The surface the nanobody covers on the target, TsaE, a bacterial protein involved in tRNA modification, is a largely greasy patch with polar edges. It combines a loop and strand near the start of the chain with the face of a nearby helix. All structures and outcomes here are computed, and any effect on binding remains an estimate until experiments confirm it. Residues are numbered sequentially along each chain shown.

Target, TsaE from Schleiferiaceae: MDGMIQIYSPEEYEKVAEILLTTYKHIKLWLFDGPMGAGKTTFIRALMQKAGVKDVVSSPTFALVNEYERADGEPVYHLDCYRLSGIDEAIQAGIDEIVTSGKWCLIEWPKIIEPLLWGTALLITFEKIDNHRSVLTELKTYE

Starting nanobody: QVQLQESGGGLVQPGGSLRLSCAASGTDFELLALGWYRQAPGKERELVASINFSGNTEYAESVEGRFTISRDNVKNTLYLQMNSLKPEDTAMYYCRDKIPGSWGQGTQVTVSS

Computed backbone of the complex, before any changes:
Amino acid sequence: MDGMIQIYSPEEYEKVAEILLTTYKHIKLWLFDGPMGAGKTTFIRALMQKAGVKDVVSSPTFALVNEYERADGEPVYHLDCYRLSGIDEAIQAGIDEIVTSGKWCLIEWPKIIEPLLWGTALLITFEKIDNHRSVLTELKTYE
Amino acid sequence: QVQLQESGGGLVQPGGSLRLSCAASGTDFELLALGWYRQAPGKERELVASINFSGNTEYAESVEGRFTISRDNVKNTLYLQMNSLKPEDTAMYYCRDKIPGSWGQGTQVTVSS
């Protein structure tokens, strides 16, 4: 776990979000992997708030796609793929068009839709540990 | 991009002490998640100690109690105080910014009589 960053407070989530927005502002596909309750939705909320998204984000556990607006008018898509049964369902829901749109996509549970991805993505992997959380960030390329 | 420069390595006898420094430039030091790593000849690079944005620390089991990581946000410098050095601590020591994963060039520590 060489590159893992330990997170003990909500303040540290805010700082990690700020760093990622600065470092990876050119990356449009952001993937959030990790177990339920590991802090993915909390982090996405902090991330959207730091990026100036107009609405407060809650977990879309039952909603597959949510669209939000940045301060500059550009769309942001939050995808929660937890309940997808397969690629065919994702395509029927229009996810293939969304993830190739060139717009900022925040994707929870990305594994089942990975065959639809193209180009460079930022993968953010969460782990749940007894008294804290940890986060690993890495660039991943899809062809 | 952050630039990281290690210093303070050298030759020391077993039981001795050294203090490593890592000067950071090119970005806001307070935004860095930092760690010290080492690589002994023929071995993989391993985490020695890390310190997060709020000063919370983590140590490898092999160095806990002997090494202390700290950061000075005024001087933009990461430190590793190494006490009770053993021959097994002989390695090239590197500082690292964990996001996006930038490394320093390393400083050699040799523990030998």

On the target, I5 and I19 form the greasy center of the patch, with V16 and L20 beside them. K15 and E12 add a positive and a negative charge on the helix, while D2, M4 and Q6 offer backbone groups for hydrogen bonding. In the starting model, the binder's CDR1 places L31 against K15 and I19, and A33 against I5. In CDR2, N52 and S54 hydrogen-bond to E12, N52 also bonds to the backbone of Q6, F53 lies over K15, V16 and I19, and N56 touches Y8. In CDR3, K98 bonds to the backbone of M4 and rests on I5, I99 sits among I5, I19 and L20, and P100 meets T23. From the framework, Y37 holds D2. This design is the first reference.

## Round 1: positions 54 and 99

The mutations S to N at position 54 and I to M at position 99 are made together, and the pair is disfavored by the calculation. In the reference, S54 in CDR2 hydrogen-bonds to the target's E12, and I99 in CDR3 fills the space by I5, I19 and L20. The variant's interface is not modelled reliably, so its contacts cannot explain the result, and the two changes cannot be separated. The reference keeps S54 and I99.

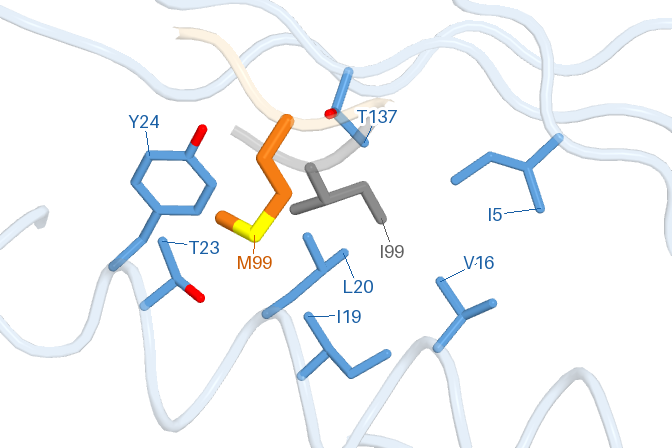
Close-up of I to M at position 99, laid onto the earlier design's pose, with the old side chain in gray, the new one in orange and target residues including I5, I19 and L20 in blue. Only one of the repeated predictions is pictured each time, with dashes for its possible hydrogen bonds; the text counts only contacts that most of the models share.

## Round 2: positions 33 and 56

A to I at position 33 is combined with N to R at position 56, and together they are predicted to stabilize the complex by a large margin. In CDR1, A33 reaches only the target's I5, whereas I33 covers both I5 and I19. In CDR2, N56 only touches Y8. R56 keeps that contact and adds a hydrogen bond to the backbone of Q6 and a salt bridge with E12. Elsewhere, the binder's R96 now pairs with D2, while S54 loses its bond to E12. A larger greasy side chain on a greasy patch and a positive charge near a negative one both plausibly help, but their shares are unknown. I33 and R56 enter the reference.

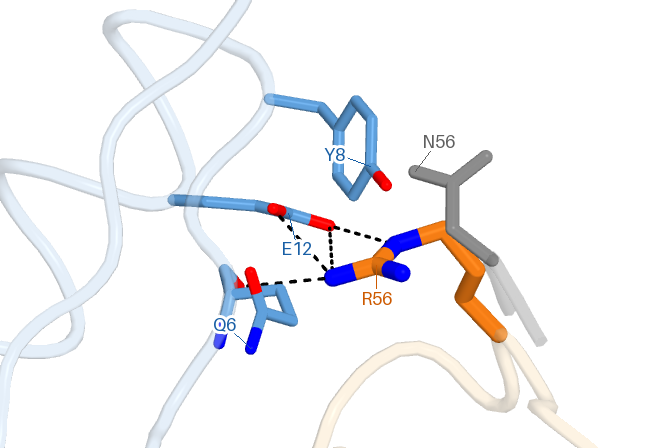
Close-up of N to R at position 56, with the target's Q6, Y8 and E12.

## Round 3: position 31

L to M at position 31 is the only mutation, and it is favored by the calculation. The residue sits in CDR1, facing the target's helix. In the current reference L31 makes only marginal contact with K15 and I19, while M31 lies firmly against both and also reaches E18. The likely reason is that the longer, still greasy side chain covers more of the helix. M31 joins the reference.

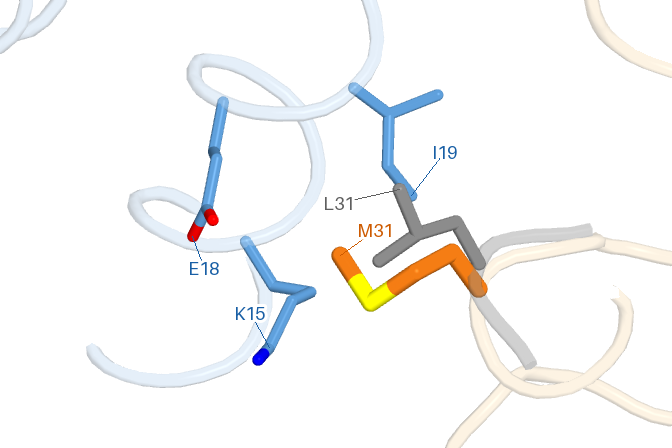
Close-up of L to M at position 31, with the target's K15, E18 and I19.

## Round 4: positions 98 and 99

K to D at position 98 and I to V at position 99 are introduced together in CDR3, and the calculation disfavors the pair strongly. In the reference, K98 bonds to the backbone of M4 and rests on I5, while I99 touches I5, I19, L20 and T23. No trustworthy interface is modelled for the variant. Replacing a long, positive side chain with a short, negative one may cost the contacts around M4 and I5, though this test alone cannot separate D98 from V99. K98 and I99 stay.

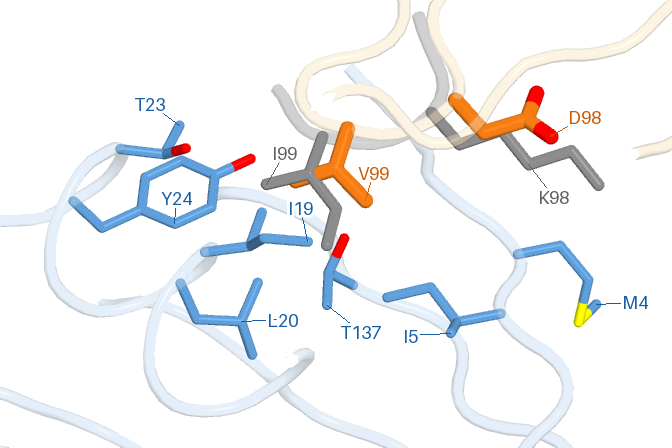
Close-up of K to D at position 98 and I to V at position 99, with target residues including M4, I5, I19 and L20.

## Round 5: positions 33 and 56

I to E at position 33 is paired with R to K at position 56, and the combination is predicted to destabilize the complex by a wide margin. I33 lies on the target's I5 and I19, and R56 holds E12, Y8 and the backbone of Q6. The model does not settle on a placement for either replacement. A negative charge facing two isoleucines is a likely problem, since K56 at least keeps the positive charge, but the pair leaves the division of blame open. The reference is unchanged.

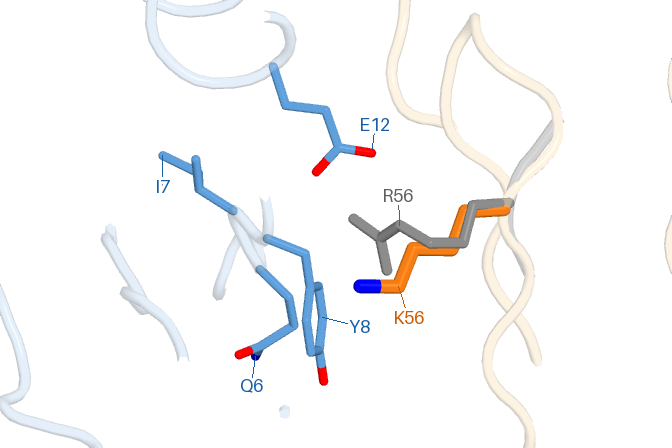
Close-up of R to K at position 56, laid onto the earlier design's pose, with the target's Q6, I7, Y8 and E12.

## Round 6: position 53

F to E at position 53 is tested alone, and it is strongly disfavored by the calculation. F53, in CDR2, spreads over E12, K15, V16 and I19 on the target's helix. With E53 the binding pose becomes uncertain, so no replacement contacts can be listed. The probable reason is that a charged side chain is a poor substitute for a greasy aromatic ring against V16 and I19. F53 remains in the reference.

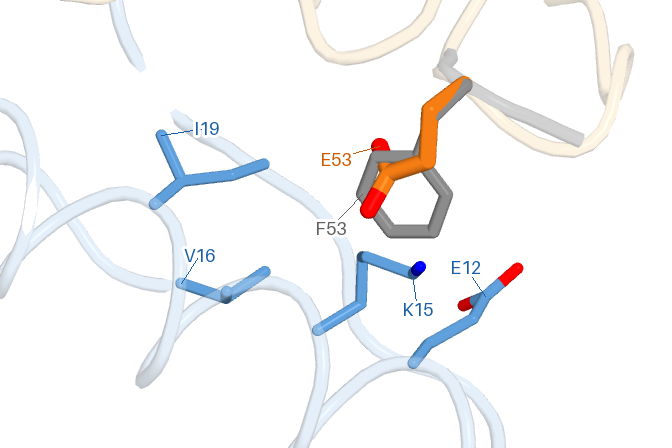
Close-up of F to E at position 53, laid onto the earlier design's pose, with the target's E12, K15, V16 and I19.

## Round 7: positions 31 and 56

With M to K at position 31 and R to L at position 56, the complex is predicted to be heavily destabilized. M31 rests on K15, E18 and I19, while R56 makes its salt bridge with E12, bonds to the backbone of Q6 and touches Y8. The variant's interface cannot be modelled with confidence. Charge offers one possible reason: K31 brings a positive group towards K15, and L56 cannot pair with E12. The result belongs to the pair, and M31 and R56 are retained.

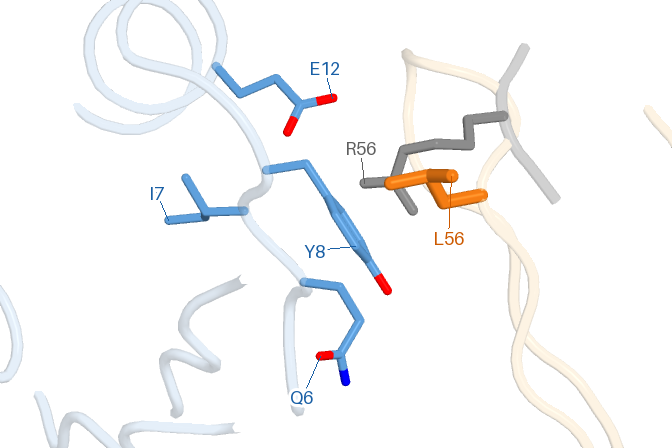
Close-up of R to L at position 56, with the target's Q6, I7, Y8 and E12.

## Round 8: positions 52 and 100

N to L at position 52 and P to T at position 100 are made together, and the pair is favored by the calculation. In CDR2, N52 gives up its hydrogen bond to E12, and L52 packs against that same residue instead. In CDR3, P100 rests on T23 and Y24, while T100 has only slight contact with them. Other changes accompany the swap: M31 gains T22, and the backbone of I99 forms hydrogen bonds with Y24 and T137, although I99 moves off I5. Those added backbone bonds may contribute to the gain, but neither mutation can be credited separately. L52 and T100 are carried forward.

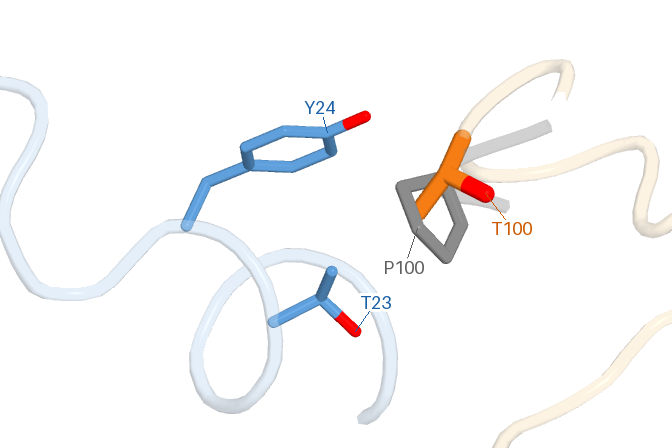
Close-up of P to T at position 100, with the target's T23 and Y24.

## Round 9: positions 56 and 99

R to Y at position 56 accompanies I to D at position 99, and the pair is strongly disfavored by the calculation. R56 links to E12, Q6 and Y8. I99 lies against I19, L20 and T23, with its backbone bonded to Y24 and T137. Neither new residue has a dependable modelled position. A negative charge beside I19 and L20 is a plausible liability, but the loss of R56 is tested at the same time. The reference retains R56 and I99.

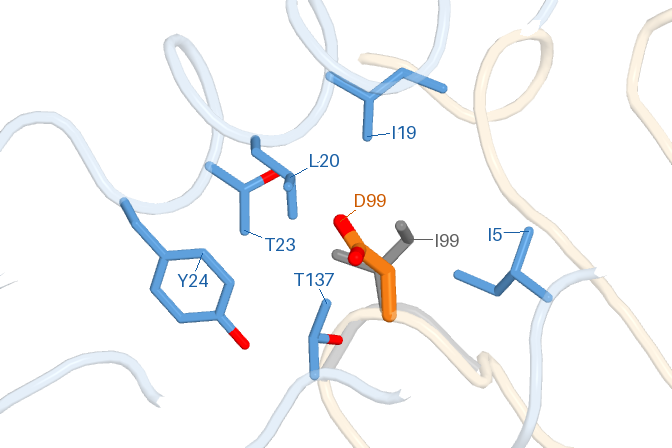
Close-up of I to D at position 99, laid onto the earlier design's pose, with target residues including I19, L20, T23, Y24 and T137.

## Round 10: positions 31 and 58

M to F at position 31 and E to Q at position 58 form the next pair, which is predicted to destabilize the complex by a large margin. M31 now lies on I19 and T22, and E58, in CDR2, only grazes Q6. The variant gives no reliable picture of the interface. Since F31 is still greasy and E58 does little in the reference, the contacts do not account for so large a loss. Neither mutation is kept.

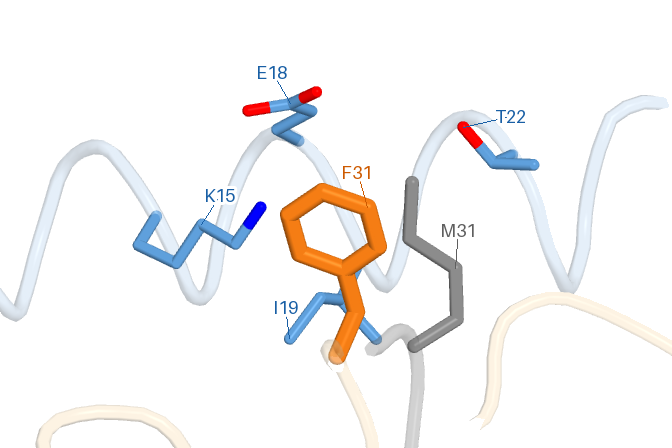
Close-up of M to F at position 31, laid onto the earlier design's pose, with the target's K15, E18, I19 and T22.

## Round 11: position 52

L to Y at position 52, made alone, is disfavored by the calculation. L52 packs against E12 in the reference. Y52 turns to other partners, touching I5 and hydrogen-bonding to the backbone of Q6. Around it, K98 trades its contact with I5 for one with G3, and M31 loses T22. The larger aromatic side chain may disturb its neighbors, since its own new contacts would otherwise look useful. L52 stays.

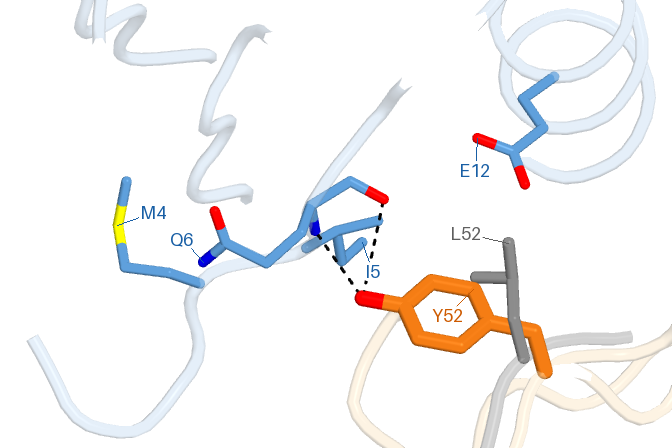
Close-up of L to Y at position 52, with the target's M4, I5, Q6 and E12.

## Round 12: positions 98 and 99

K to N at position 98 is joined by I to V at position 99, and the pair is predicted to destabilize the complex. The side chain of K98 bonds to the backbone of M4 and lies on I5. N98 keeps only a bond between its own backbone and that of M4. V99 still touches I19 and T23 and bonds to T137, but loses L20 and the bond to Y24. Y37 also loses its hydrogen bond to D2. The shorter N98 side chain probably reaches less of the target, though V99 changes too. K98 and I99 remain.

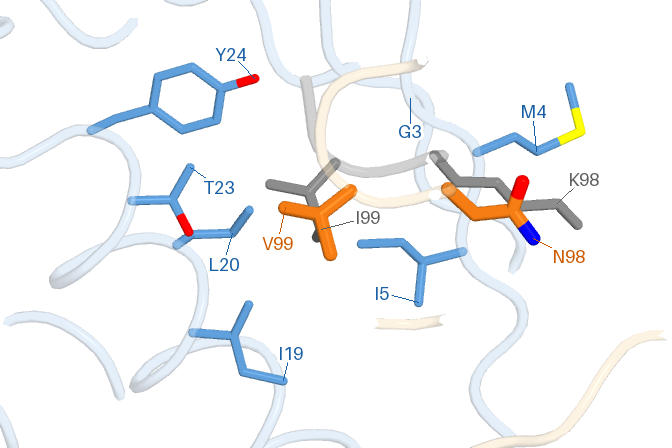
Close-up of K to N at position 98 and I to V at position 99, with target residues including G3, M4, I5 and I19.

## Round 13: positions 31 and 99

M to L at position 31 and I to V at position 99 are combined, and the pair is favored by the calculation. L31 touches I19 and T22, just as M31 does. V99 retains I19, T23 and the backbone bonds to Y24 and T137, giving up only L20. Both replacements stay greasy, which suits this surface, but the contacts do not show why the design improves. L31 and V99 enter the reference together.

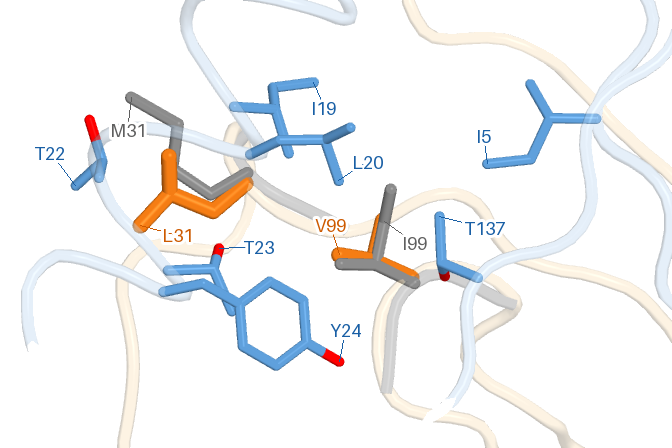
Close-up of M to L at position 31 and I to V at position 99, with target residues including I19, L20, T22 and T23.

## Round 14: position 56

R to T at position 56 is made alone, and the calculation rates it as essentially neutral. R56 has a salt bridge with E12, a hydrogen bond to the backbone of Q6 and contact with Y8. T56 still touches Y8 and replaces the salt bridge with a hydrogen bond to E12. S54 also moves against E12, while E58 leaves Q6. A small polar side chain can apparently still satisfy E12, which may offset what the arginine offers. With no clear gain, R56 stays in the reference.

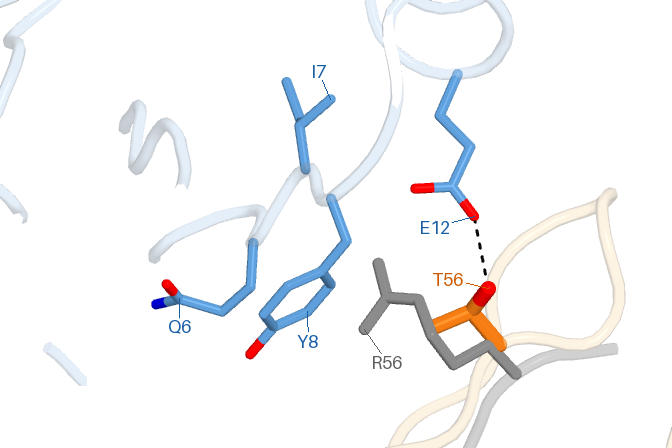
Close-up of R to T at position 56, with the target's Q6, I7, Y8 and E12.

## Round 15: positions 53 and 56

F to G at position 53 and R to Y at position 56 are made together in CDR2, and the pair is strongly disfavored by the calculation. F53 covers E12, K15, V16 and I19, while R56 holds E12, Q6 and Y8. The variant has no well-defined modelled interface. G53 has no side chain to cover the helix, a likely part of the loss, but Y56 may matter as well. F53 and R56 are kept.

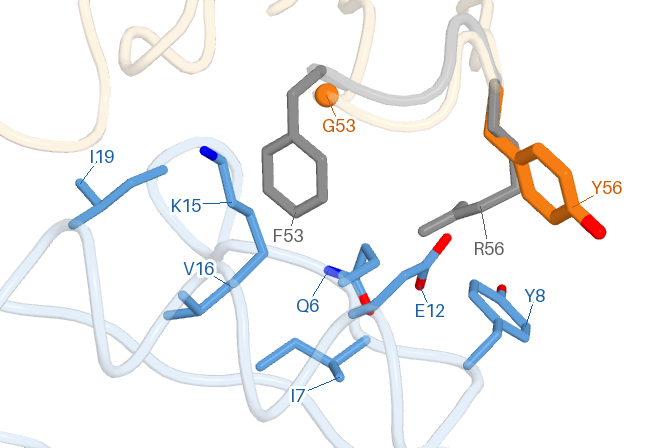
Close-up of F to G at position 53 and R to Y at position 56, laid onto the earlier design's pose, with target residues including Q6, Y8, E12 and V16.

## Round 16: positions 53 and 56

F to L at position 53 is paired with R to Y at position 56, and together they are predicted to destabilize the complex by a large margin. L53 keeps only E12 of the four helix residues that F53 touches, and Y56 finds no stable partner on the target. The whole binder shifts: Y37 and L47 let go of D2, while V99 reaches I5. The smaller L53 probably covers less of the helix than the aromatic ring does, but the shared change at position 56 prevents a firm assignment. The reference is unchanged.

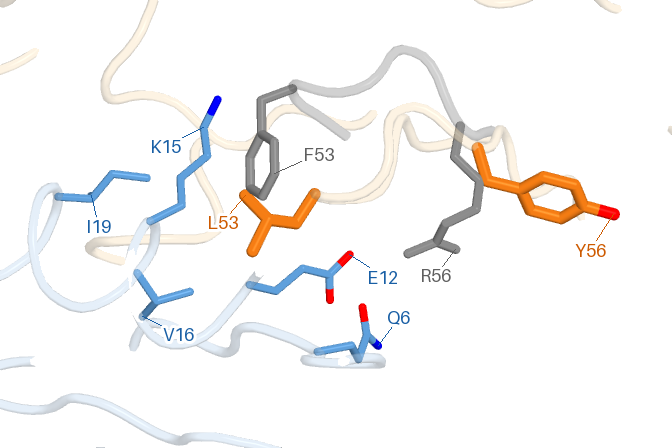
Close-up of F to L at position 53 and R to Y at position 56, with the old binder laid onto the new pose and the target's Q6, E12, K15, V16 and I19.

## The resulting design

The best design is the one reached in round 13. It differs from the start by I33, L52, R56, V99 and T100, with position 31 back to its original L, and it is predicted to bind far better than the starting nanobody.

Final nanobody: QVQLQESGGGLVQPGGSLRLSCAASGTDFELLILGWYRQAPGKERELVASILFSGRTEYAESVEGRFTISRDNVKNTLYLQMNSLKPEDTAMYYCRDKVTGSWGQGTQVTVSS

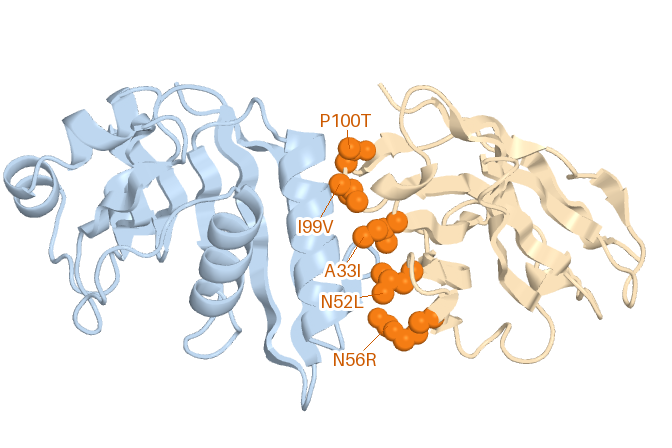
The whole final complex, with the target in pale blue, the binder in pale orange and the side chains that differ from the start as orange spheres.

## What this target wants from a binder

The predictions favor a greasy core with a few well-placed polar contacts. F53 is central, covering E12, K15, V16 and I19. Glutamate there is strongly disfavored on its own, and glycine and leucine also fare badly, though only alongside Y56. Position 33 suits isoleucine against I5 and I19. Position 31 accepts leucine or methionine, while lysine and phenylalanine appear only in losing pairs.

At position 99, isoleucine and valine both work, with backbone bonds to Y24 and T137. Methionine and aspartate there belong to losing pairs. Position 98 favors lysine, which reaches M4 and I5. Aspartate and asparagine both lose when paired with V99, and because V99 is accepted elsewhere, the change at 98 is the likelier cause.

Near E12, position 56 can carry arginine or, about equally well, threonine. Lysine, leucine and tyrosine are untested alone and appear only in strongly disfavored pairs. Position 52 favors leucine over tyrosine, although leucine's original gain is shared with T100, which itself makes little contact. Y37 and L47 hold D2 and are never varied, so keeping them is the cautious choice.

The main things to avoid are negative charge against the greasy center and the loss of the aromatic ring at position 53.